# Substitutions in a minibinder against UreE

The target is the urease accessory protein UreE from Citrobacter.

Target sequence: MYLIERTLGNINSHGALDLSAEDIKHDVLVLEQWEAQKSRCRKKSQFGYDIGLSLDRHLRLNDGDILLYDKNNRYLLTVKIQLRRVMIVDLGLFGVEKITDLLTRAFELGHALGNQHWKAVIKGYCVFIPIVVADKMLASVMKSHGYTEGQYYFTEGEKVIPLLTPSESRLLFGGTEEAHTHVHIDH

Starting minibinder, 65 residues: HPTIQKLQDFVKALFGMVFQMSDDGNDEKFRELKDLLMRLMDAAENGDDDEDIEELFQQLLRAAQ

Predicted structure:
Amino acid sequence: MYLIERTLGNINSHGALDLSAEDIKHDVLVLEQWEAQKSRCRKKSQFGYDIGLSLDRHLRLNDGDILLYDKNNRYLLTVKIQLRRVMIVDLGLFGVEKITDLLTRAFELGHALGNQHWKAVIKGYCVFIPIVVADKMLASVMKSHGYTEGQYYFTEGEKVIPLLTPSESRLLFGGTEEAHTHVHIDH
Amino acid sequence: HPTIQKLQDFVKALFGMVFQMSDDGNDEKFRELKDLLMRLMDAAENGDDDEDIEELFQQLLRAAQ
Repeated sequence: MYLIERTLGNINSHGALDLSAEDIKHDVLVLEQWEAQKSRCRKKSQFGYDIGLSLDRHLRLNDGDILLYDKNNRYLLTVKIQLRRVMIVDLGLFGVEKITDLLTRAFELGHALGNQHWKAVIKGYCVFIPIVVADKMLASVMKSHGYTEGQYYFTEGEKVIPLLTPSESRLLFGGTEEAHTHVHIDH
Repeated sequence: HPTIQKLQDFVKALFGMVFQMSDDGNDEKFRELKDLLMRLMDAAENGDDDEDIEELFQQLLRAAQ
């Protein structure tokens, strides 16, 4: 097990390690955003090494942080912070001329997602739900409420970030900052 | 005409209220909101004008508080 108590820099910084010319084994510790906020974590790297993080409480991991650099074995371990995937439901997909249908979908979706205690952001007619359970479970809930394929889809959190305000992003991807579910209600 | 923005605000408010009531497990308020929604849908299907529909929506907002 590798024990990590500090970072050695960041691969994305100016003056970072020159990795272009050498036969370096680039290993990655993949963390979700909320895992990267913890001072202690134990997880396997992509190569299968057992990595223990025991960081100072004031130190927060960023994407591209260097955890290990072993010149003798030509081994590099960096952090990759992966955002949660997001389910998107477009309430306006069937048009908005039938107001009763639109309102029924909003009511039923709000009820279904609230009963699951999931987080959600609504913006325009689109509802964004962070994926914290298996895709099959989410799809099962959607199908039980009459949604079919094409009425909702899954995408990478990174693709959703440009569509959101900072507060909306914190709601979807902040993890432990909000213990309760929250819907952004904005005029 | 501002209809699109008004409808988006309406959908957002309805979704948010129902989501919050269901998350809180408030069965009494949930039933109250459901009853108001059913009246709203009946008004819309009967061809009631936009003013009547908006009044029912305002009642729903007040009930959610």

All structures and binding effects described here come from computational prediction, not from measurement.

## 1. Val18→Trp/Ser22→Leu

The starting design is the first template. In its helix 1, Val18 lies against target Phe107, Gly110 and His111, and Ser22 meets target His111 and Gly114.

The pair is predicted to weaken binding greatly, and the template stays. No reliable complex emerges. Target glycines let a binder helix approach closely, so larger side chains may lack room, though the two substitutions cannot be judged separately.

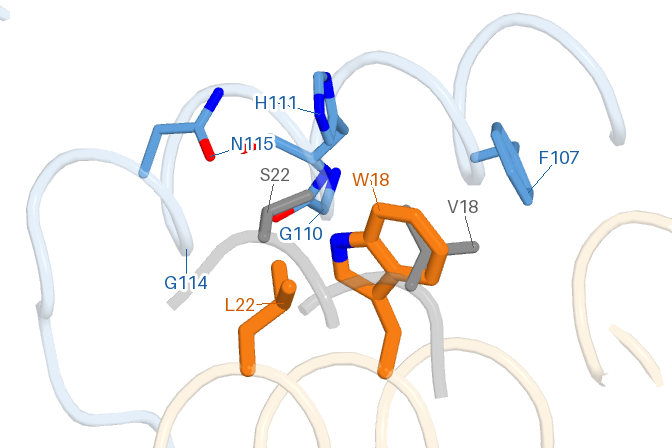
Val18→Trp/Ser22→Leu, with old side chains in gray, new ones in orange, and target residues, including Phe107, Gly110, His111 and Gly114, in blue. Only one of the repeated predictions is pictured each time, with dashes for its possible hydrogen bonds; the text counts only contacts that most of the models share.

## 2. Ala44→Gly

Binder Ala44, in helix 2, has no lasting contact with UreE. Glycine removes its methyl group.

The design comes out far behind in the prediction and is dropped. Its placement on the target is uncertain, and no lost contact explains the result. Glycine's flexibility may destabilize the helix.

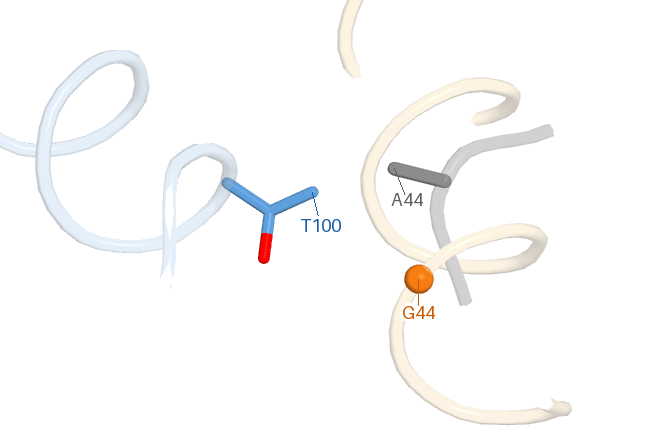
Ala44→Gly near target Thr100.

## 3. Leu14→Ala/Phe30→Leu

Both substitutions shrink hydrophobic side chains. Leu14 in binder helix 1 touches target Leu103 and Phe107, while Phe30 in helix 2 touches target Phe107 and His111.

Predicted binding is much weaker, so neither is kept. The binder has no well-defined position on UreE. The original residues reach target Phe107 from different helices, and trimming both probably leaves its ring poorly covered.

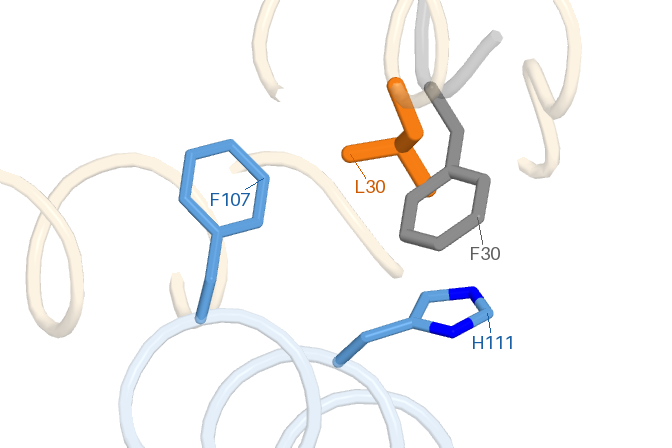
Phe30→Leu beside target Phe107 and His111.

## 4. Phe19→Ala

Binder Phe19, in helix 1, spreads over target Gly110, Leu113, Gly114, Trp118, Thr181 and Val183. Alanine takes away its ring.

This is predicted to weaken binding sharply, and the template is unchanged. No convincing bound arrangement remains. A methyl group is probably too short to reach across this patch.

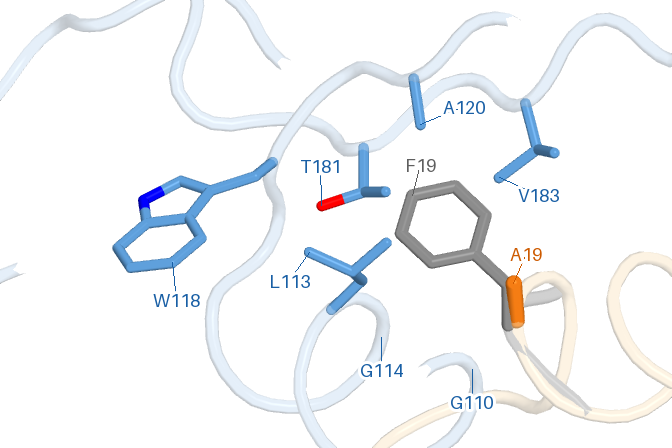
Phe19→Ala among target Gly110, Leu113, Gly114, Trp118 and Val183.

## 5. Val18→His

A polar ring replaces the binder valine that rests on target Phe107, Gly110 and His111.

The design falls far behind in the prediction, and Val18 stays. The complex cannot be modelled with confidence. Histidine may be too bulky for a close fit over target Gly110, or costly to bury without a hydrogen-bond partner.

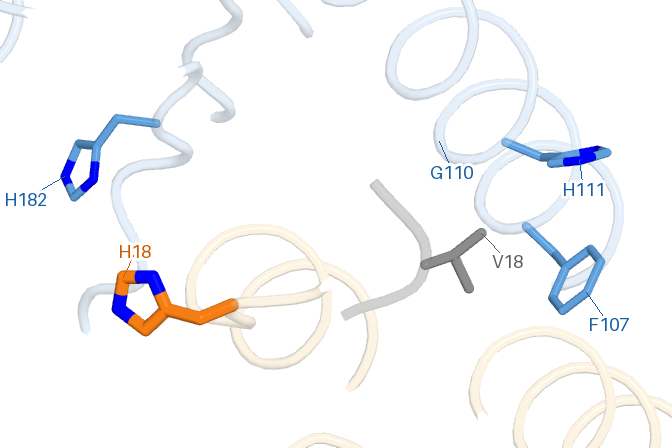
Val18→His laid onto the template's pose, with target Phe107, Gly110, His111 and His182.

## 6. Val11→Phe

Binder Val11, in helix 1, contacts target Leu102 and Tyr125. Phenylalanine keeps the position hydrophobic but enlarges it considerably.

The substitution is predicted to weaken binding severely and is discarded. There is no dependable model of the new contacts. A likely reading is that the space suits a compact side chain and a ring crowds it.

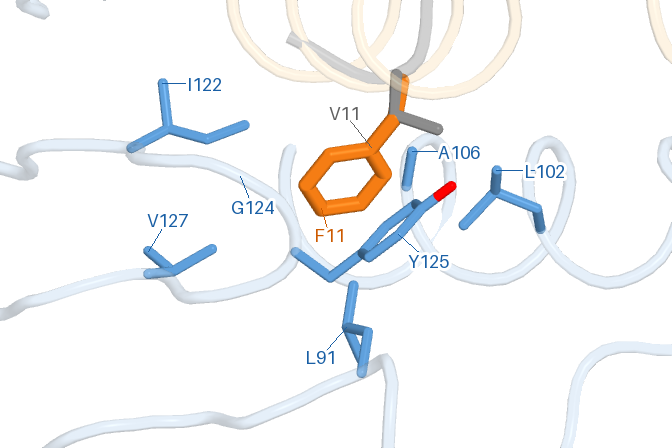
Val11→Phe with target Leu91, Leu102, Ala106, Ile122 and Tyr125.

## 7. Gln8→Tyr/Val11→His/Phe15→Tyr

Along binder helix 1, Gln8 touches target Gly124 and Tyr125, and Val11 touches target Leu102 and Tyr125. Binder Phe15 sits in a pocket of target Leu109, Gly110, Leu113, Ala120, Ile122, Val127 and Val183.

The prediction puts this design far behind the template, which is retained. No clear binding mode is found. Placing a hydroxyl and an imidazole in largely nonpolar surroundings could be costly, but no single substitution can be blamed.

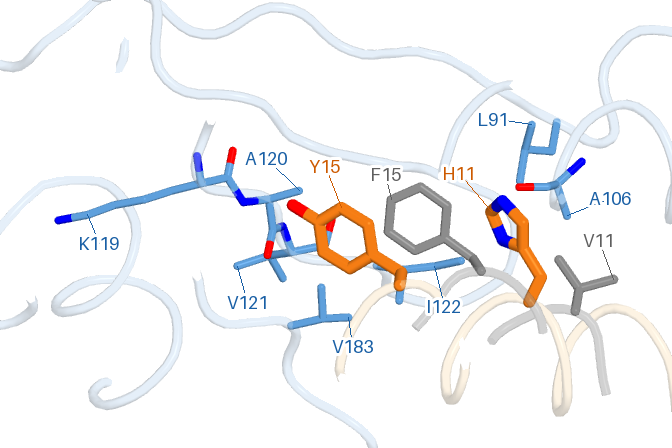
Phe15→Tyr and Val11→His overlaid on the template's pose, with target Leu91, Ala106, Ala120, Ile122 and Val183.

## 8. Leu14→Gln/Val18→Ile/Phe19→Met

Binder Leu14 covers target Leu103 and Phe107, and Val18 meets target Phe107, Gly110 and His111. Binder Phe19 occupies the patch around target Leu113 and Trp118.

The combination is predicted to weaken binding and is not adopted. Gln14 makes no stable contact, Ile18 keeps target Phe107 and Gly110 but loses His111, and Met19 lies on target Gly110, Leu113, Gly114, Ala120 and Val183. Lost hydrophobic packing at position 14 is a plausible cause, although contacts also shift near the binder's N-terminus.

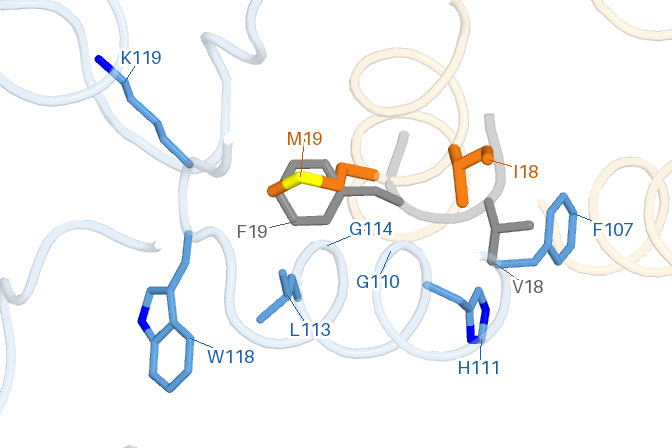
Phe19→Met and Val18→Ile with target Phe107, Gly110, His111, Leu113 and Gly114.

## 9. Lys12→Gln/Leu37→Asn

Lys12 in binder helix 1 lies along target Ile122 and Ile185 and hydrogen-bonds to the Asp186 backbone. Leu37 in binder helix 2 touches target Leu103 and Phe107.

The design comes out ahead in the prediction and becomes the template. Gln12 keeps target Ile122 and the Asp186 bond, and adds a hydrogen bond to the backbone of target Gly124. Asn37 retains only target Phe107, while binder Asp9 gains a hydrogen bond to target Tyr125. Glutamine's amide can both donate and accept hydrogen bonds, which may suit exposed loop backbone, but neither substitution is tested alone.

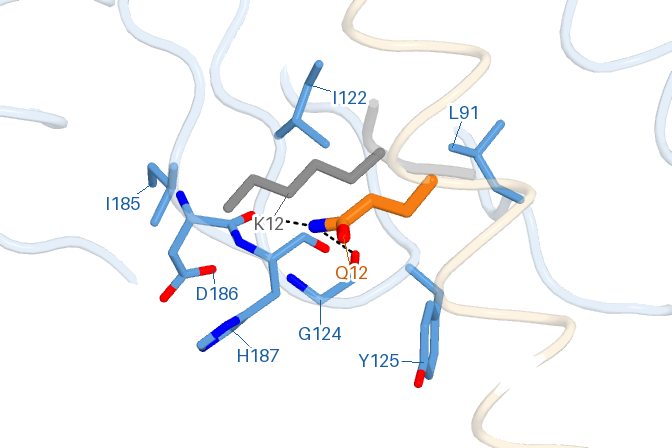
Lys12→Gln with target Ile122, Gly124, Ile185 and Asp186.

## 10. Leu7→Phe/Leu40→Val/Glu45→Gln

In the new template, Leu7 of helix 1 nestles against target Leu93, Ile99 and Leu102. On binder helix 2, Leu40 contacts target Leu103 and Glu45 grazes target Thr100.

Together these are predicted to weaken binding greatly, and none is carried forward. The bound orientation is unresolved. Crowding by Phe7 could contribute, as could valine's shorter reach and lower helix preference.

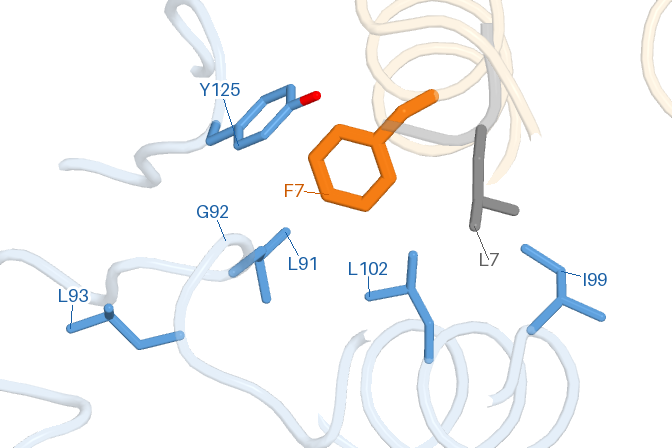
Leu7→Phe with target Leu93, Ile99, Leu102 and Tyr125.

## 11. Leu40→Asp/Met41→Gln

Two neighbours in binder helix 2 become polar. Leu40 rests on target Leu103, and Met41 on target Thr100, Leu103 and Thr104.

The design lands far behind in the prediction, leaving the template in place. It yields no trustworthy complex. The pair probably strips hydrophobic cover from target Leu103, and aspartate brings a charge that is hard to bury.

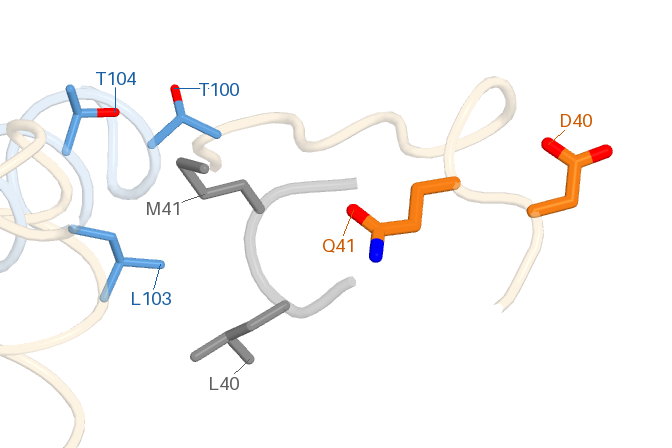
Met41→Gln and Leu40→Asp placed on the template's pose, with target Thr100, Leu103 and Thr104.

## 12. Val11→Ile

In this template, Val11 only brushes target Leu91, Leu102 and Ala106. Isoleucine adds one carbon.

Predicted binding weakens substantially, so valine stays. Yet Ile11 packs against target Leu91 and Leu102, and binder Gln20 gains contact with target Val183. These contacts do not explain the loss. Taken with the phenylalanine result, it suggests that position 11 has little tolerance for added bulk.

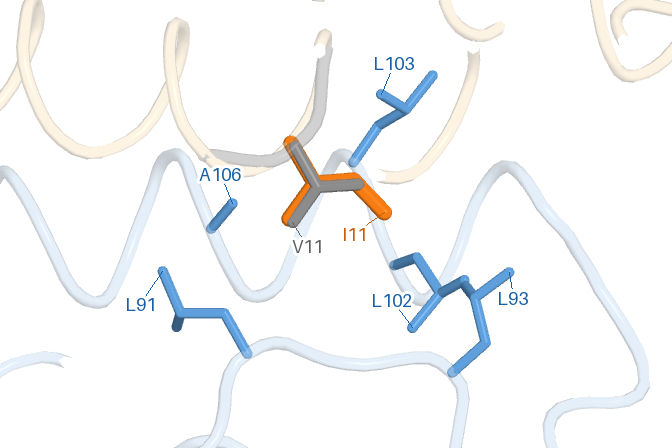
Val11→Ile with target Leu91, Leu102 and Ala106.

## 13. Gln12→His/Leu14→Val

Binder Gln12 touches target Ile122 and hydrogen-bonds to the Gly124 and Asp186 backbones. Binder Leu14 lies on target Leu103 and Phe107.

The design comes out far behind in the prediction and is set aside. His12 contacts target Ile122, Lys123 and Ile185 and keeps the bond to Gly124, but not that to Asp186. Val14 touches target Ala106 and Phe107 but misses Leu103. Hydrogen bonds from binder Asp9 to target Tyr125 and from binder Ser22 to target His111 also disappear. Lost polar bonds and reduced cover of Leu103 may both matter.

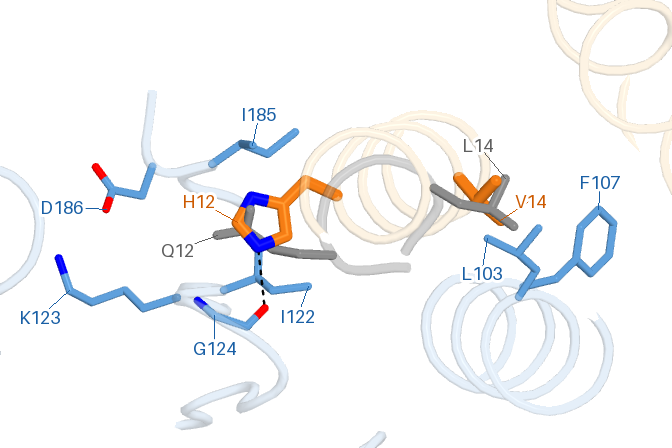
Gln12→His/Leu14→Val with target Leu103, Phe107, Ile122, Gly124 and Asp186.

## 14. Phe19→Lys/Ser22→Thr/Arg39→Ala

Binder Phe19 now contacts target Gly110, Leu113, Gly114 and Ala120. Binder Ser22 touches target His111 and Gly114, hydrogen-bonding to the histidine. Arg39, in binder helix 2, has no persistent target contact.

The set is predicted to strengthen binding, and all three substitutions enter the template. Lys19 runs along target Gly110, Leu113 and Ala120 and hydrogen-bonds to the Trp118 backbone. Thr22 packs against target His111, Gly114 and Asn115, without serine's hydrogen bond. Unlike alanine, lysine may replace much of the ring's packing with its long carbon chain while adding a polar anchor. The gain, however, can only be assigned to the whole set.

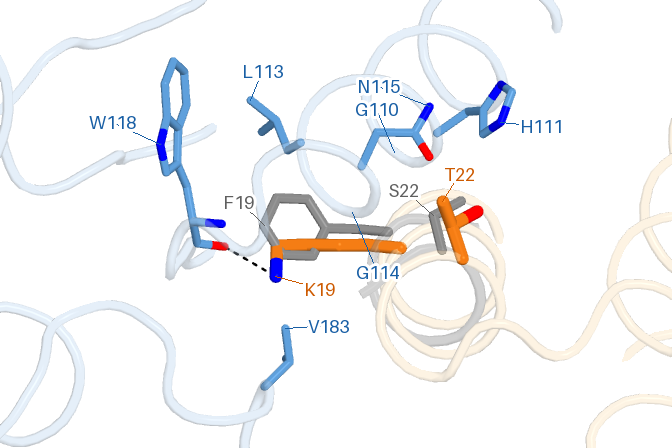
Phe19→Lys/Ser22→Thr with target Gly110, His111, Leu113, Asn115 and Trp118.

## 15. Ala44→Tyr

In the current template, Ala44 touches target Ile99. Tyrosine puts a large aromatic side chain at this helix 2 position.

The design moves ahead in the prediction and is the new template. Tyr44 reaches both target Ile99 and Leu103, and binder Val11 regains its packing against target Leu102. The ring probably covers hydrophobic surface that alanine or glycine cannot reach.

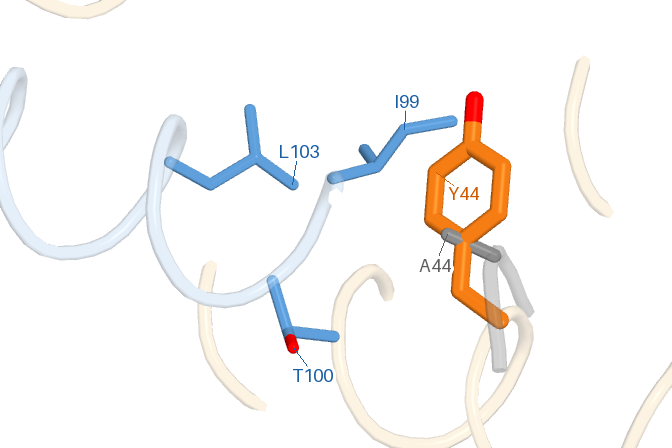
Ala44→Tyr with target Ile99, Thr100 and Leu103.

## 16. Met41→Leu

Binder Met41 lies against target Thr100 and Leu103. Leucine is similar in size but branched.

Predicted binding is essentially unchanged, and the template keeps methionine. Leu41 touches the same residues, while target Thr100 gains contact with binder Tyr44 and loses it with Glu45. Either hydrophobic side chain appears to serve here.

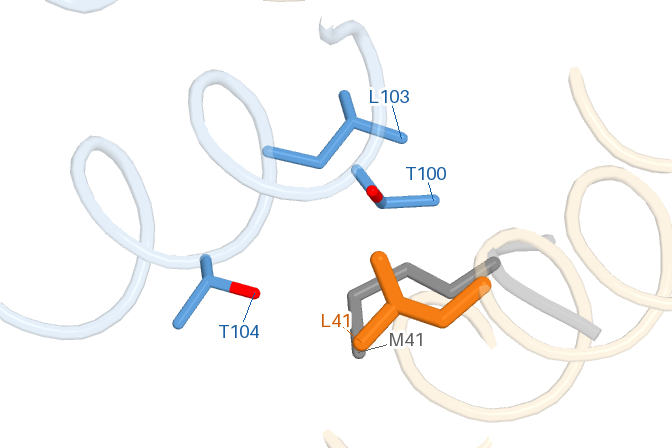
Met41→Leu with target Thr100, Leu103 and Thr104.

## 17. Leu14→Met/Phe30→Gly

Binder Leu14 contacts target Leu103 and Phe107, and binder Phe30 contacts target Phe107 and His111. One side chain becomes more flexible and the other is removed.

The pair is predicted to weaken binding greatly and is dropped. The model gives no settled placement for the binder. As in design 3, disturbed packing around target Phe107 is a likely cause, and glycine may also loosen helix 2. Both designs change positions 14 and 30 together, so their separate roles remain unknown.

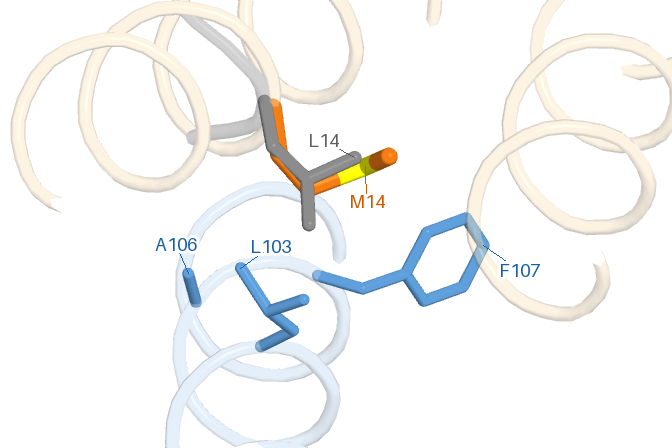
Leu14→Met with target Leu103, Ala106 and Phe107.

## 18. Gln8→Lys

Binder Gln8 sits against the target loop residues Gly124 and Tyr125. Lysine replaces its neutral amide with a longer, positively charged side chain.

The design comes out behind in the prediction, and Gln8 is retained. Lys8 keeps target Tyr125 but trades Gly124 for Gly92. Binder Val11 loses target Tyr125 and binder Phe15 loses target Ala120. These losses may outweigh a new hydrogen bond from binder Gln5 to target Tyr125 and a new contact between binder Met41 and target Thr104.

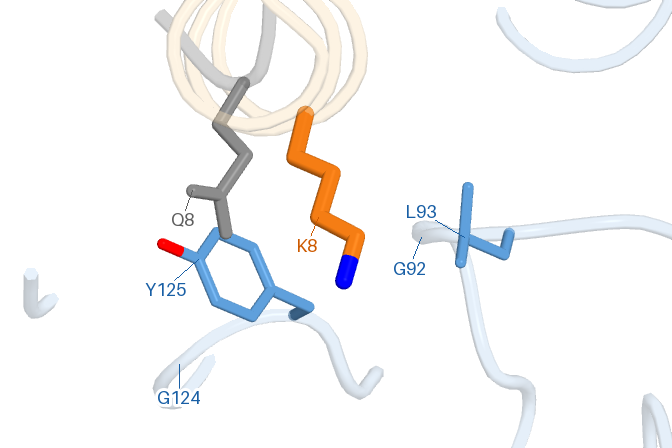
Gln8→Lys with target Gly92, Leu93, Gly124 and Tyr125.

## Final design

Design 15 is the best overall. It carries Lys12→Gln/Phe19→Lys/Ser22→Thr/Leu37→Asn/Arg39→Ala/Ala44→Tyr and comes out far ahead of the starting design in the prediction, with a confidently modelled interface.

Final sequence: HPTIQKLQDFVQALFGMVKQMTDDGNDEKFRELKDLNMALMDAYENGDDDEDIEELFQQLLRAAQ

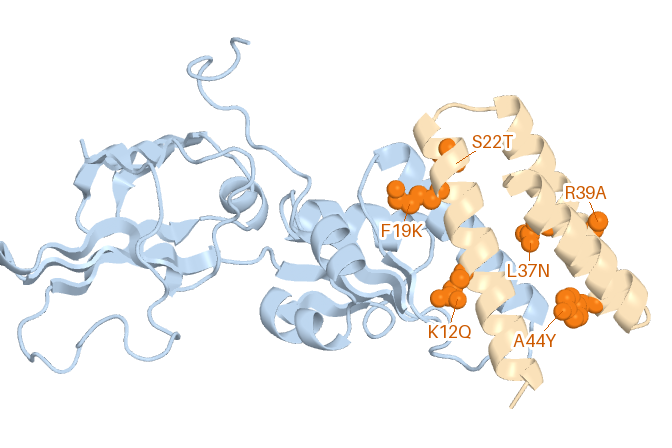
The final complex, with UreE in pale blue, the binder in pale orange, and side chains that differ from the start as orange spheres.

## What UreE wants from a binder

The predictions favor two binder helices covering the target helix from Ile99 to Asn115. Binder Phe15 fills the nonpolar pocket beside target Leu113 and Ile122, while binder Leu14 and Phe30 enclose target Phe107. Compact valines are preferred at binder positions 11 and 18. Around target Ile99 and Leu103, the favored cover is binder Leu7, Leu40, methionine or leucine at 41, and Tyr44, the only substitution predicted to help on its own.

Polar groups are favored where they can reach target loop backbone: binder Gln12 at target Gly124, and binder Lys19 at target Trp118. Their support comes from combined substitutions, as does that for binder Thr22, Asn37 and Ala39.

The predictions argue against enlarging binder positions 11 or 18, cutting position 19 back to alanine, and placing glycine at 44 or lysine at 8. They also disfavor combinations that shrink positions 14 and 30 or make the central hydrophobic contacts polar.